# Nanobody mutations at the surface of a bacterial four-helix bundle

## The starting interface

The target was a bacterial four-helix bundle protein, possibly one domain of a longer chain, and the binder was a 113-residue nanobody. All structures were modelled, so every effect on binding described here is a prediction and not a measurement. Residues are numbered sequentially along each chain, without an antibody numbering scheme.

Target: MTELVPMDGHGTHHMAMAPRRRRNLLHQLDVYRCALQLYQAVRRIVSYFPRGEADLRSQMRRASRSVPFNIGEGVGKRGNARAASYEIALGETKEIIVALDCVEIDKLAPFEEVIAAQDLADRCAAMLTKLIGSVDRGRTP

Starting nanobody: QVQLQESGGGLVQAGGSLRLSCAASGNSYLFPAMGWYRQAPGKEREFVAAISYNGKTGYADSVKGRFTISRDNAKNTVYLQMNSLKPEDTAVYYCASLVVMYWGQGTQVTVSS

Co-folded model of the target and the binder:
Amino acid sequence: MTELVPMDGHGTHHMAMAPRRRRNLLHQLDVYRCALQLYQAVRRIVSYFPRGEADLRSQMRRASRSVPFNIGEGVGKRGNARAASYEIALGETKEIIVALDCVEIDKLAPFEEVIAAQDLADRCAAMLTKLIGSVDRGRTP
Amino acid sequence: QVQLQESGGGLVQAGGSLRLSCAASGNSYLFPAMGWYRQAPGKEREFVAAISYNGKTGYADSVKGRFTISRDNAKNTVYLQMNSLKPEDTAVYYCASLVVMYWGQGTQVTVSS
Repeated sequence: MTELVPMDGHGTHHMAMAPRRRRNLLHQLDVYRCALQLYQAVRRIVSYFPRGEADLRSQMRRASRSVPFNIGEGVGKRGNARAASYEIALGETKEIIVALDCVEIDKLAPFEEVIAAQDLADRCAAMLTKLIGSVDRGRTP
Repeated sequence: QVQLQESGGGLVQAGGSLRLSCAASGNSYLFPAMGWYRQAPGKEREFVAAISYNGKTGYADSVKGRFTISRDNAKNTVYLQMNSLKPEDTAVYYCASLVVMYWGQGTQVTVSS
């Protein structure tokens, strides 16, 4: 996935698409890729849950979908609105972090899959925190 | 995608040691949680050890205290130090990326009595 043409996000810039593969701007974002991997990891984790954990399964499914959704919404926005969408994604990511701690404590999924998801959630949160900070610093009324 | 290359397998006498390495390469902006699995002939592949990006580790009961997993994130490499080897440790050892469940080609470890 290395033949992409330059795009500055939501540009007025019209460049020829790379001849091999066309991609939207979301797939160029490391945080969005990480959020999708986190979503996939959570789907697998909740599939191990016993019947008594339906509420936790539902909460984790919702949160894990909400992260990439709010990243995608933020990309289409500017200034405070962009930061607000990323802040929602960060909050959902932190909810997943808490839920994964509970999954680990209660041994609801294989250890190796839980630590993989914890890694993804930590990295996603770190990227979102950095993005929120850069929007704040770049905003000048 | 990640590509995984195991090395360090071989023949060793019971009580001996080996160190396995797994180098990760390819298109990965994430060096995820990594693990080792093994498969003896006629048996199912079984979990051996896992390590998070930040160094959190876990082990199968059968290897606890004898095997140590570690990683060097700068080199995208994961290691399995295997001490006090037993004939029942004989297997093909596979490195795995735990996020995307990619496997290496495996490296043979044979422990003779």

The nanobody sat mainly against the target helix bearing Phe111 through Arg123. In CDR1, Tyr29 and Leu30 lay against target Cys34, while Ala33 rested on target Ile115 and Ala116 and made a backbone hydrogen bond to Asp119. CDR2 covered target Phe111 and Ile115. In CDR3, Leu98 met target Glu112, and Val99 reached target Gln37 and Leu120. The framework residues Tyr37 and Phe47 also contacted target Glu112.

Each mutant was compared with the parent sequence, meaning the best design up to that point.

## CDR3 and CDR2 against the helices

Mutating Met101 to Arg in CDR3 gave a predicted gain. The methionine had made no consistent contact, whereas the arginine formed a salt bridge with target Glu113 and lay against target Arg44. The pose shifted, and the binder lost the contacts of Tyr29 with target Asp30 and of Val99 with target Gln37. The new charge pair probably outweighed these losses and the closeness of two positive side chains. This mutant became the parent sequence.

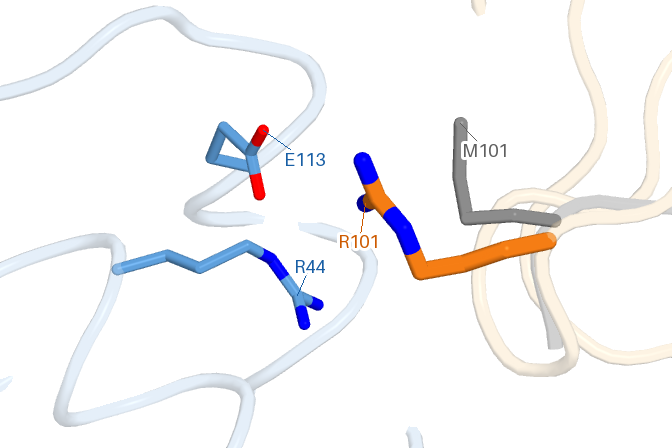
Met101 to Arg beside target Arg44 and Glu113, with the old binder overlaid on the new pose, the old side chain in gray, the new one in orange and target residues in blue. These views use one predicted model apiece and draw its polar contacts as dashes; a bond that most other predictions lack is treated as absent in the text.

With Lys56 to Val in CDR2, the modelled interaction got weaker. The lysine had formed a salt bridge with target Glu104, a hydrogen bond to Gln118, and contacts with Phe111 and Ile115. Valine kept only the Phe111 contact, and binder Ser52 also came away from Ile115. A short nonpolar side chain apparently could not replace one that offered both a long hydrocarbon stem and a charged tip. Lys56 was retained.

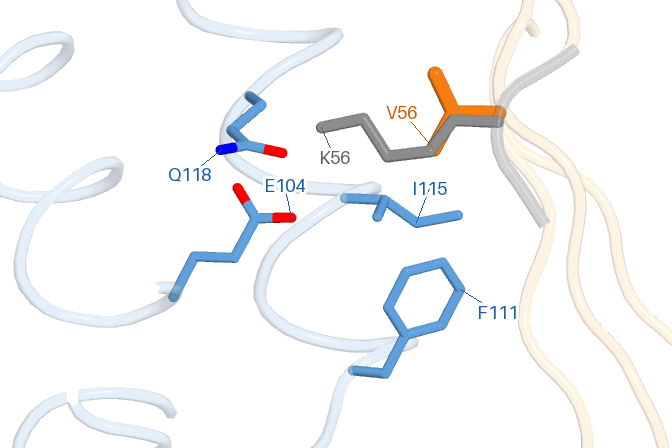
Lys56 to Val, with target Glu104, Phe111, Ile115 and Gln118.

Tyr53 to Arg, also in CDR2, was predicted to improve binding. Tyrosine had engaged target Asp119 through a backbone hydrogen bond. Arginine instead formed a salt bridge with it and lay against both Asp119 and the like-charged target Arg123. Binder Lys56 and Val99 gained packing on target Glu104 and Asp119, respectively, while binder Ala33 lost its contact with Ala116. A positive side chain plausibly suited the nearby aspartate, and the mutation was carried forward.

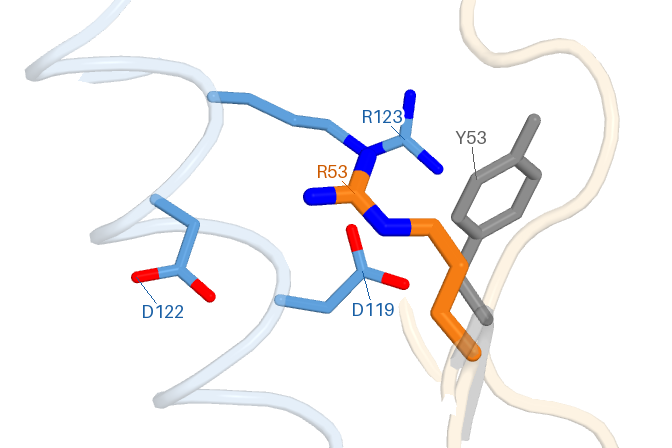
Tyr53 to Arg near target Asp119, Asp122 and Arg123.

A predicted loss followed from Leu98 to Phe in CDR3. Leucine had touched target Glu112 and Ile115, but the ring touched only Glu112. The salt bridge from binder Arg53 to target Asp119 disappeared, as did the contact of Val99 with that aspartate. New contacts from binder Pro32, Ala33 and Tyr37 did not compensate. The larger, rigid ring may have changed how the neighbouring loops settled on the helix, and Leu98 was kept.

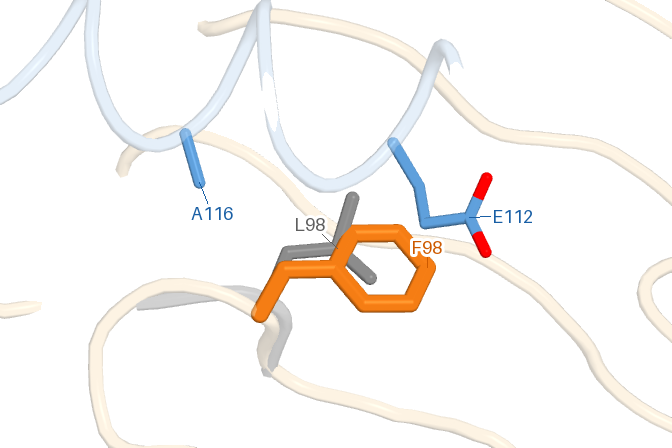
Leu98 to Phe beside target Glu112 and Ala116, with the old binder overlaid on the new pose.

## CDR1 and CDR2 around target Asp119 and Arg123

The modelled interaction got stronger with Pro32 to Leu in CDR1. Proline had only grazed target Asp119 and Arg123, whereas leucine settled against Asp119. Binder Ala33 and Val99 both gained contact with target Ala116, although Leu98 lost Ile115. Binder Arg53 exchanged its salt bridge for a backbone hydrogen bond to Asp119 and was no longer close to Arg123. Closer seating on the helix and less charge repulsion may both have helped. Leu32 joined the parent sequence.

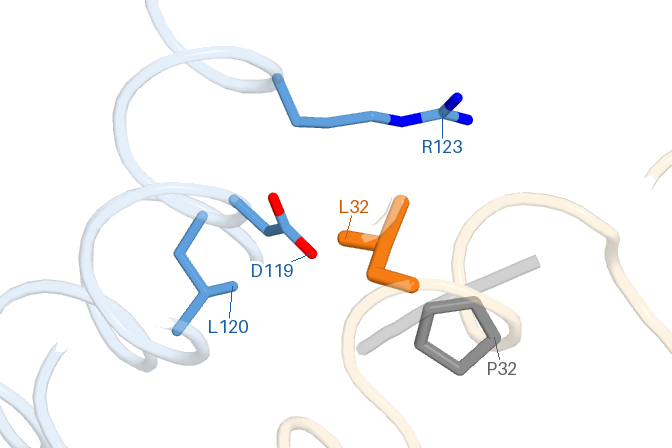
Pro32 to Leu near target Asp119, Leu120 and Arg123, with the old binder overlaid on the new pose.

Ser52 to Tyr in CDR2 produced a large predicted loss. The serine had sat against target Ile115, and with tyrosine the complex could not be modelled with confidence. There was probably too little room for a ring at this spot. Serine stayed.

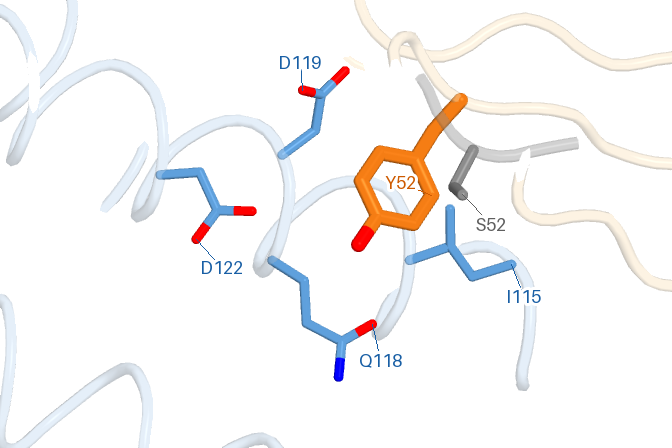
Ser52 to Tyr, with target Ile115, Gln118, Asp119 and Asp122.

Tyr29 to Leu in CDR1 left predicted binding essentially unchanged. Tyrosine had spanned target Cys34, Arg123 and Met127, while leucine reached only Cys34. The ring's additional contacts therefore seemed to contribute little. The parent sequence kept Tyr29.

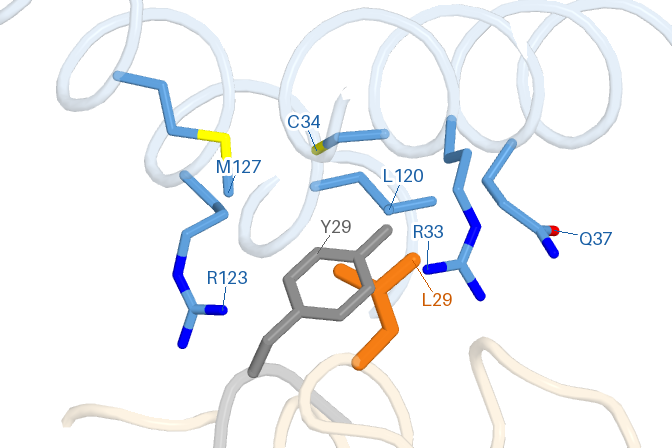
Tyr29 to Leu among target residues including Cys34, Arg123 and Met127.

For Arg53 to Lys, the modelled interaction was about as strong as before. Both residues bonded to target Asp119 through the backbone, which did not require a particular side chain. Because both were positive, this mutant did not test whether the charge still mattered. Arg53 remained.

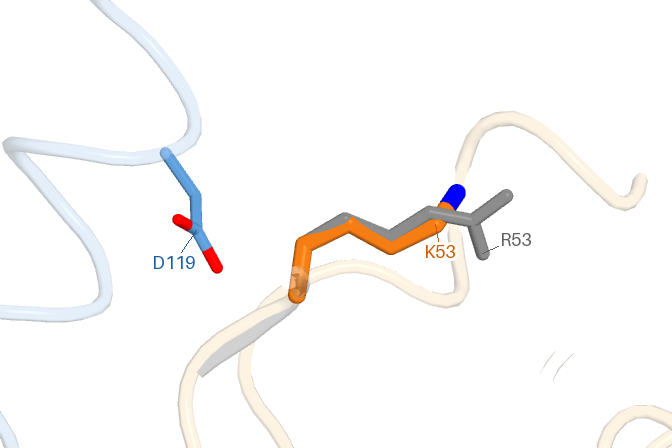
Arg53 to Lys beside target Asp119.

## CDR3 and the target's N-terminal loop

Tyr102 to Trp in CDR3 brought no clear predicted change. Tyrosine had rested on His13 in the target's N-terminal loop, and the larger indole touched Met7 as well. The added contact gave no evident benefit, and the mutation was not adopted.

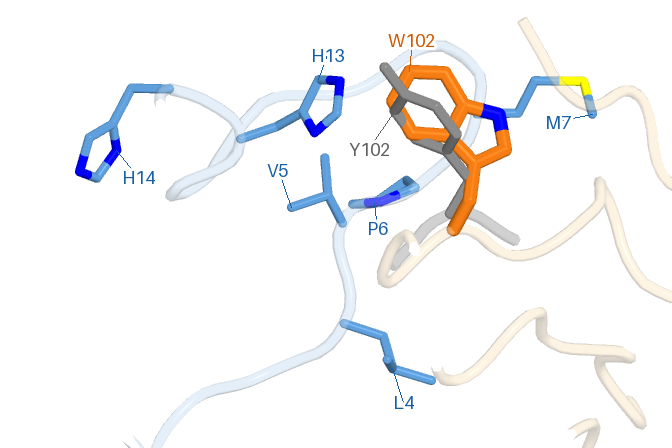
Tyr102 to Trp against the target loop containing Met7 and His13.

Tyr102 to Phe was likewise neutral for predicted binding. Without the hydroxyl, the ring lost target His13 and only brushed Pro6. This suggested that the His13 contact was dispensable, though tyrosine stayed in the parent sequence.

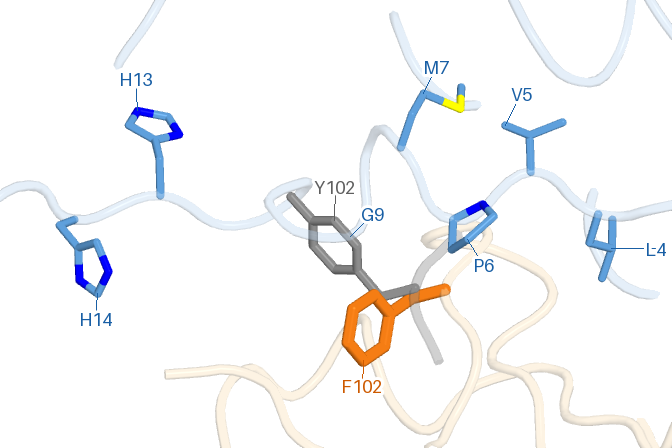
Tyr102 to Phe near target Pro6, Met7 and His13.

The modelled interaction held steady with Leu98 to Ile. Isoleucine preserved the contact with target Glu112 and added one with Ala116. Together with the phenylalanine result, this suggested that the site accepted aliphatic side chains of leucine's size more readily than a ring. Leu98 was left in place.

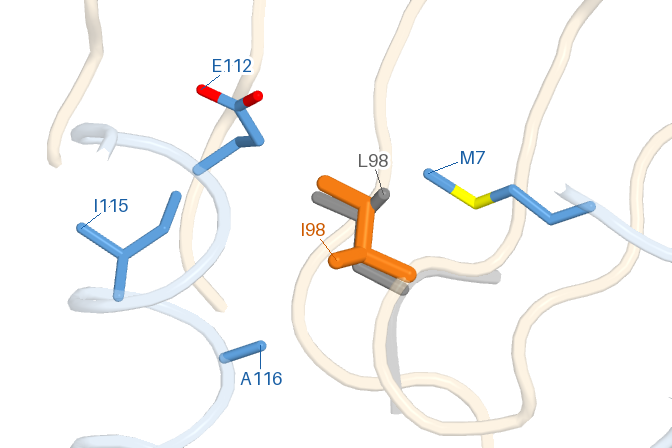
Leu98 to Ile, with target Met7, Glu112, Ile115 and Ala116.

## The three CDRs across the binding site

Leu32 to Asn was predicted to impair binding. Asparagine is similar in size to leucine but polar, and it made only a marginal contact with target Asp119, where leucine had packed. Binder Tyr102 gained a contact with target Met7, which did not offset the change. Nonpolar packing at position 32 appeared more useful than an amide, so leucine was retained.

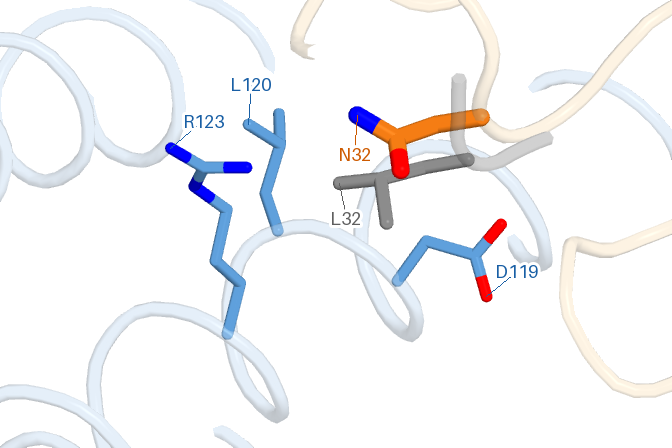
Leu32 to Asn near target Asp119, Leu120 and Arg123.

Leu32 to His also weakened the modelled interaction. Histidine kept the contact with target Asp119 and added Arg123, so the contacts alone did not explain the result. The pose shifted, perhaps because a flat, polar ring fitted the space less well than leucine. The parent sequence was unchanged.

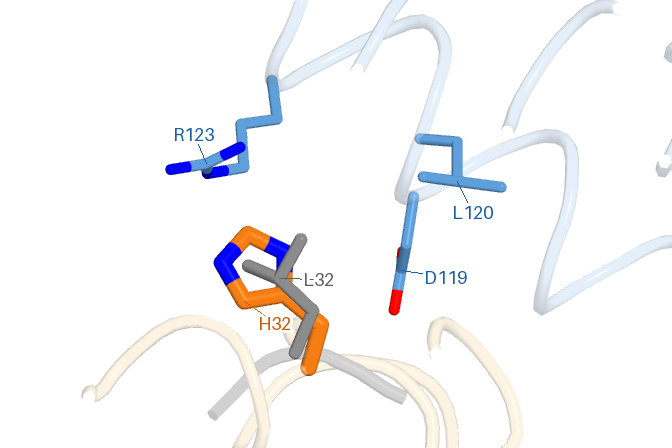
Leu32 to His near target Asp119, Leu120 and Arg123.

Thr57 to Glu in CDR2 made no appreciable difference to predicted binding. Each side chain only skimmed target Phe111, and the new charge found no partner on the target. Thr57 was kept.

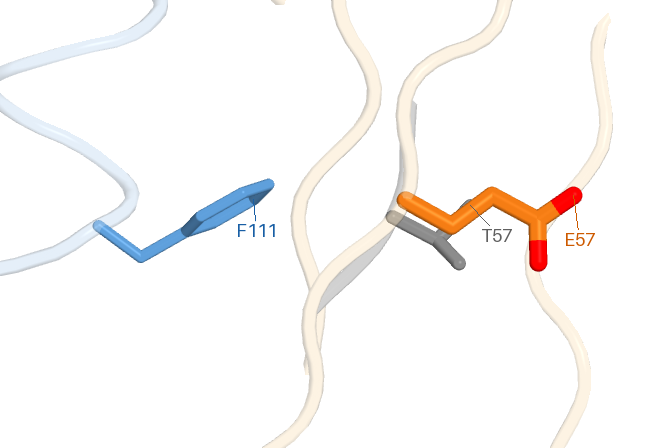
Thr57 to Glu beside target Phe111.

With Ser52 to Phe, the modelled interaction became far weaker. As with tyrosine, no reliable pose emerged in place of the one in which serine met target Ile115. The shared outcome pointed to ring bulk, and not tyrosine's hydroxyl, as the likely problem. Ser52 was retained.

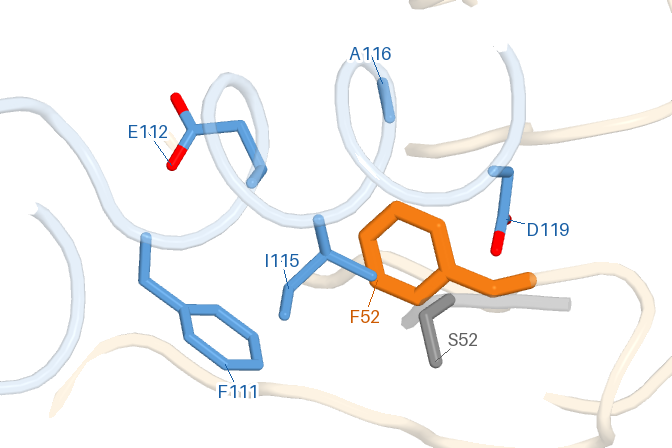
Ser52 to Phe, with target Phe111, Glu112, Ile115, Ala116 and Asp119.

Tyr102 to Met gave neither a predicted gain nor a loss. Methionine traded the contact with target His13 for one with Met7, again suggesting little side-chain preference at this loop. The mutation was not carried forward.

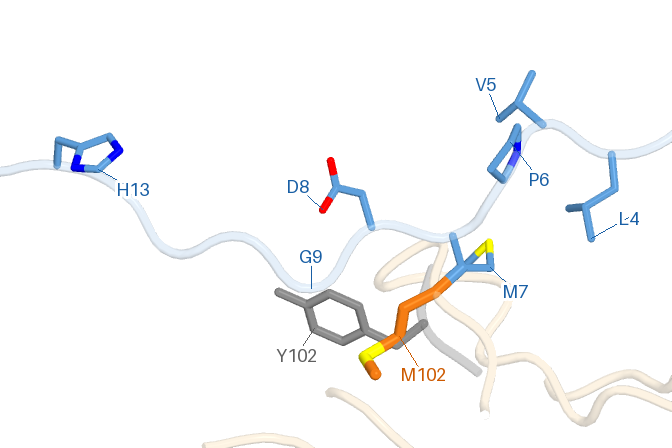
Tyr102 to Met against the target loop containing Met7 and His13.

## The complete interface

The best design combined Pro32 to Leu, Tyr53 to Arg and Met101 to Arg. Its interface was modelled with confidence, and its predicted binding was far stronger than that of the starting nanobody.

Final nanobody: QVQLQESGGGLVQAGGSLRLSCAASGNSYLFLAMGWYRQAPGKEREFVAAISRNGKTGYADSVKGRFTISRDNAKNTVYLQMNSLKPEDTAVYYCASLVVRYWGQGTQVTVSS

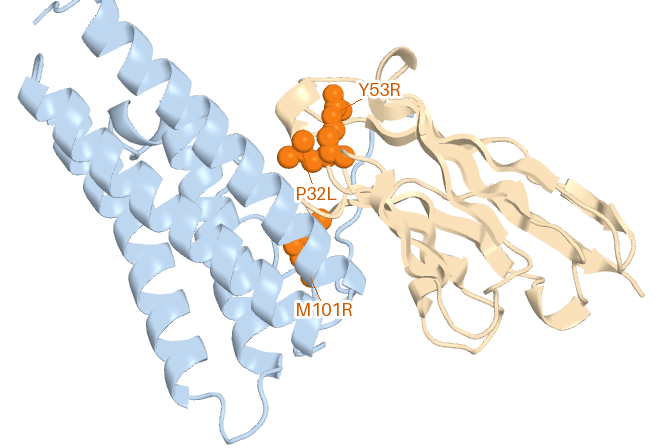
The whole final complex, with the target in pale blue, the binder in pale orange and the side chains that differ from the start as orange spheres.

The predictions favored a binder seated closely on the target helix from Phe111 to Leu120, with positive side chains reaching its acidic residues. Lys56 paired with target Glu104, and Arg101 paired with Glu113. Arginine at binder position 53 was preferred to tyrosine and was interchangeable with lysine, although its final contact with target Asp119 came through the backbone.

Close to the helix, the models favored leucine at binder position 32, leucine or isoleucine at 98, and the small serine at 52 against target Ile115. Binder positions 29, 57 and 102 tolerated the replacements tried, without benefit. The predictions argued against aromatic rings at 52 above all, and also against phenylalanine at 98, asparagine or histidine at 32, and exchanging the long, charged Lys56 for a short nonpolar residue.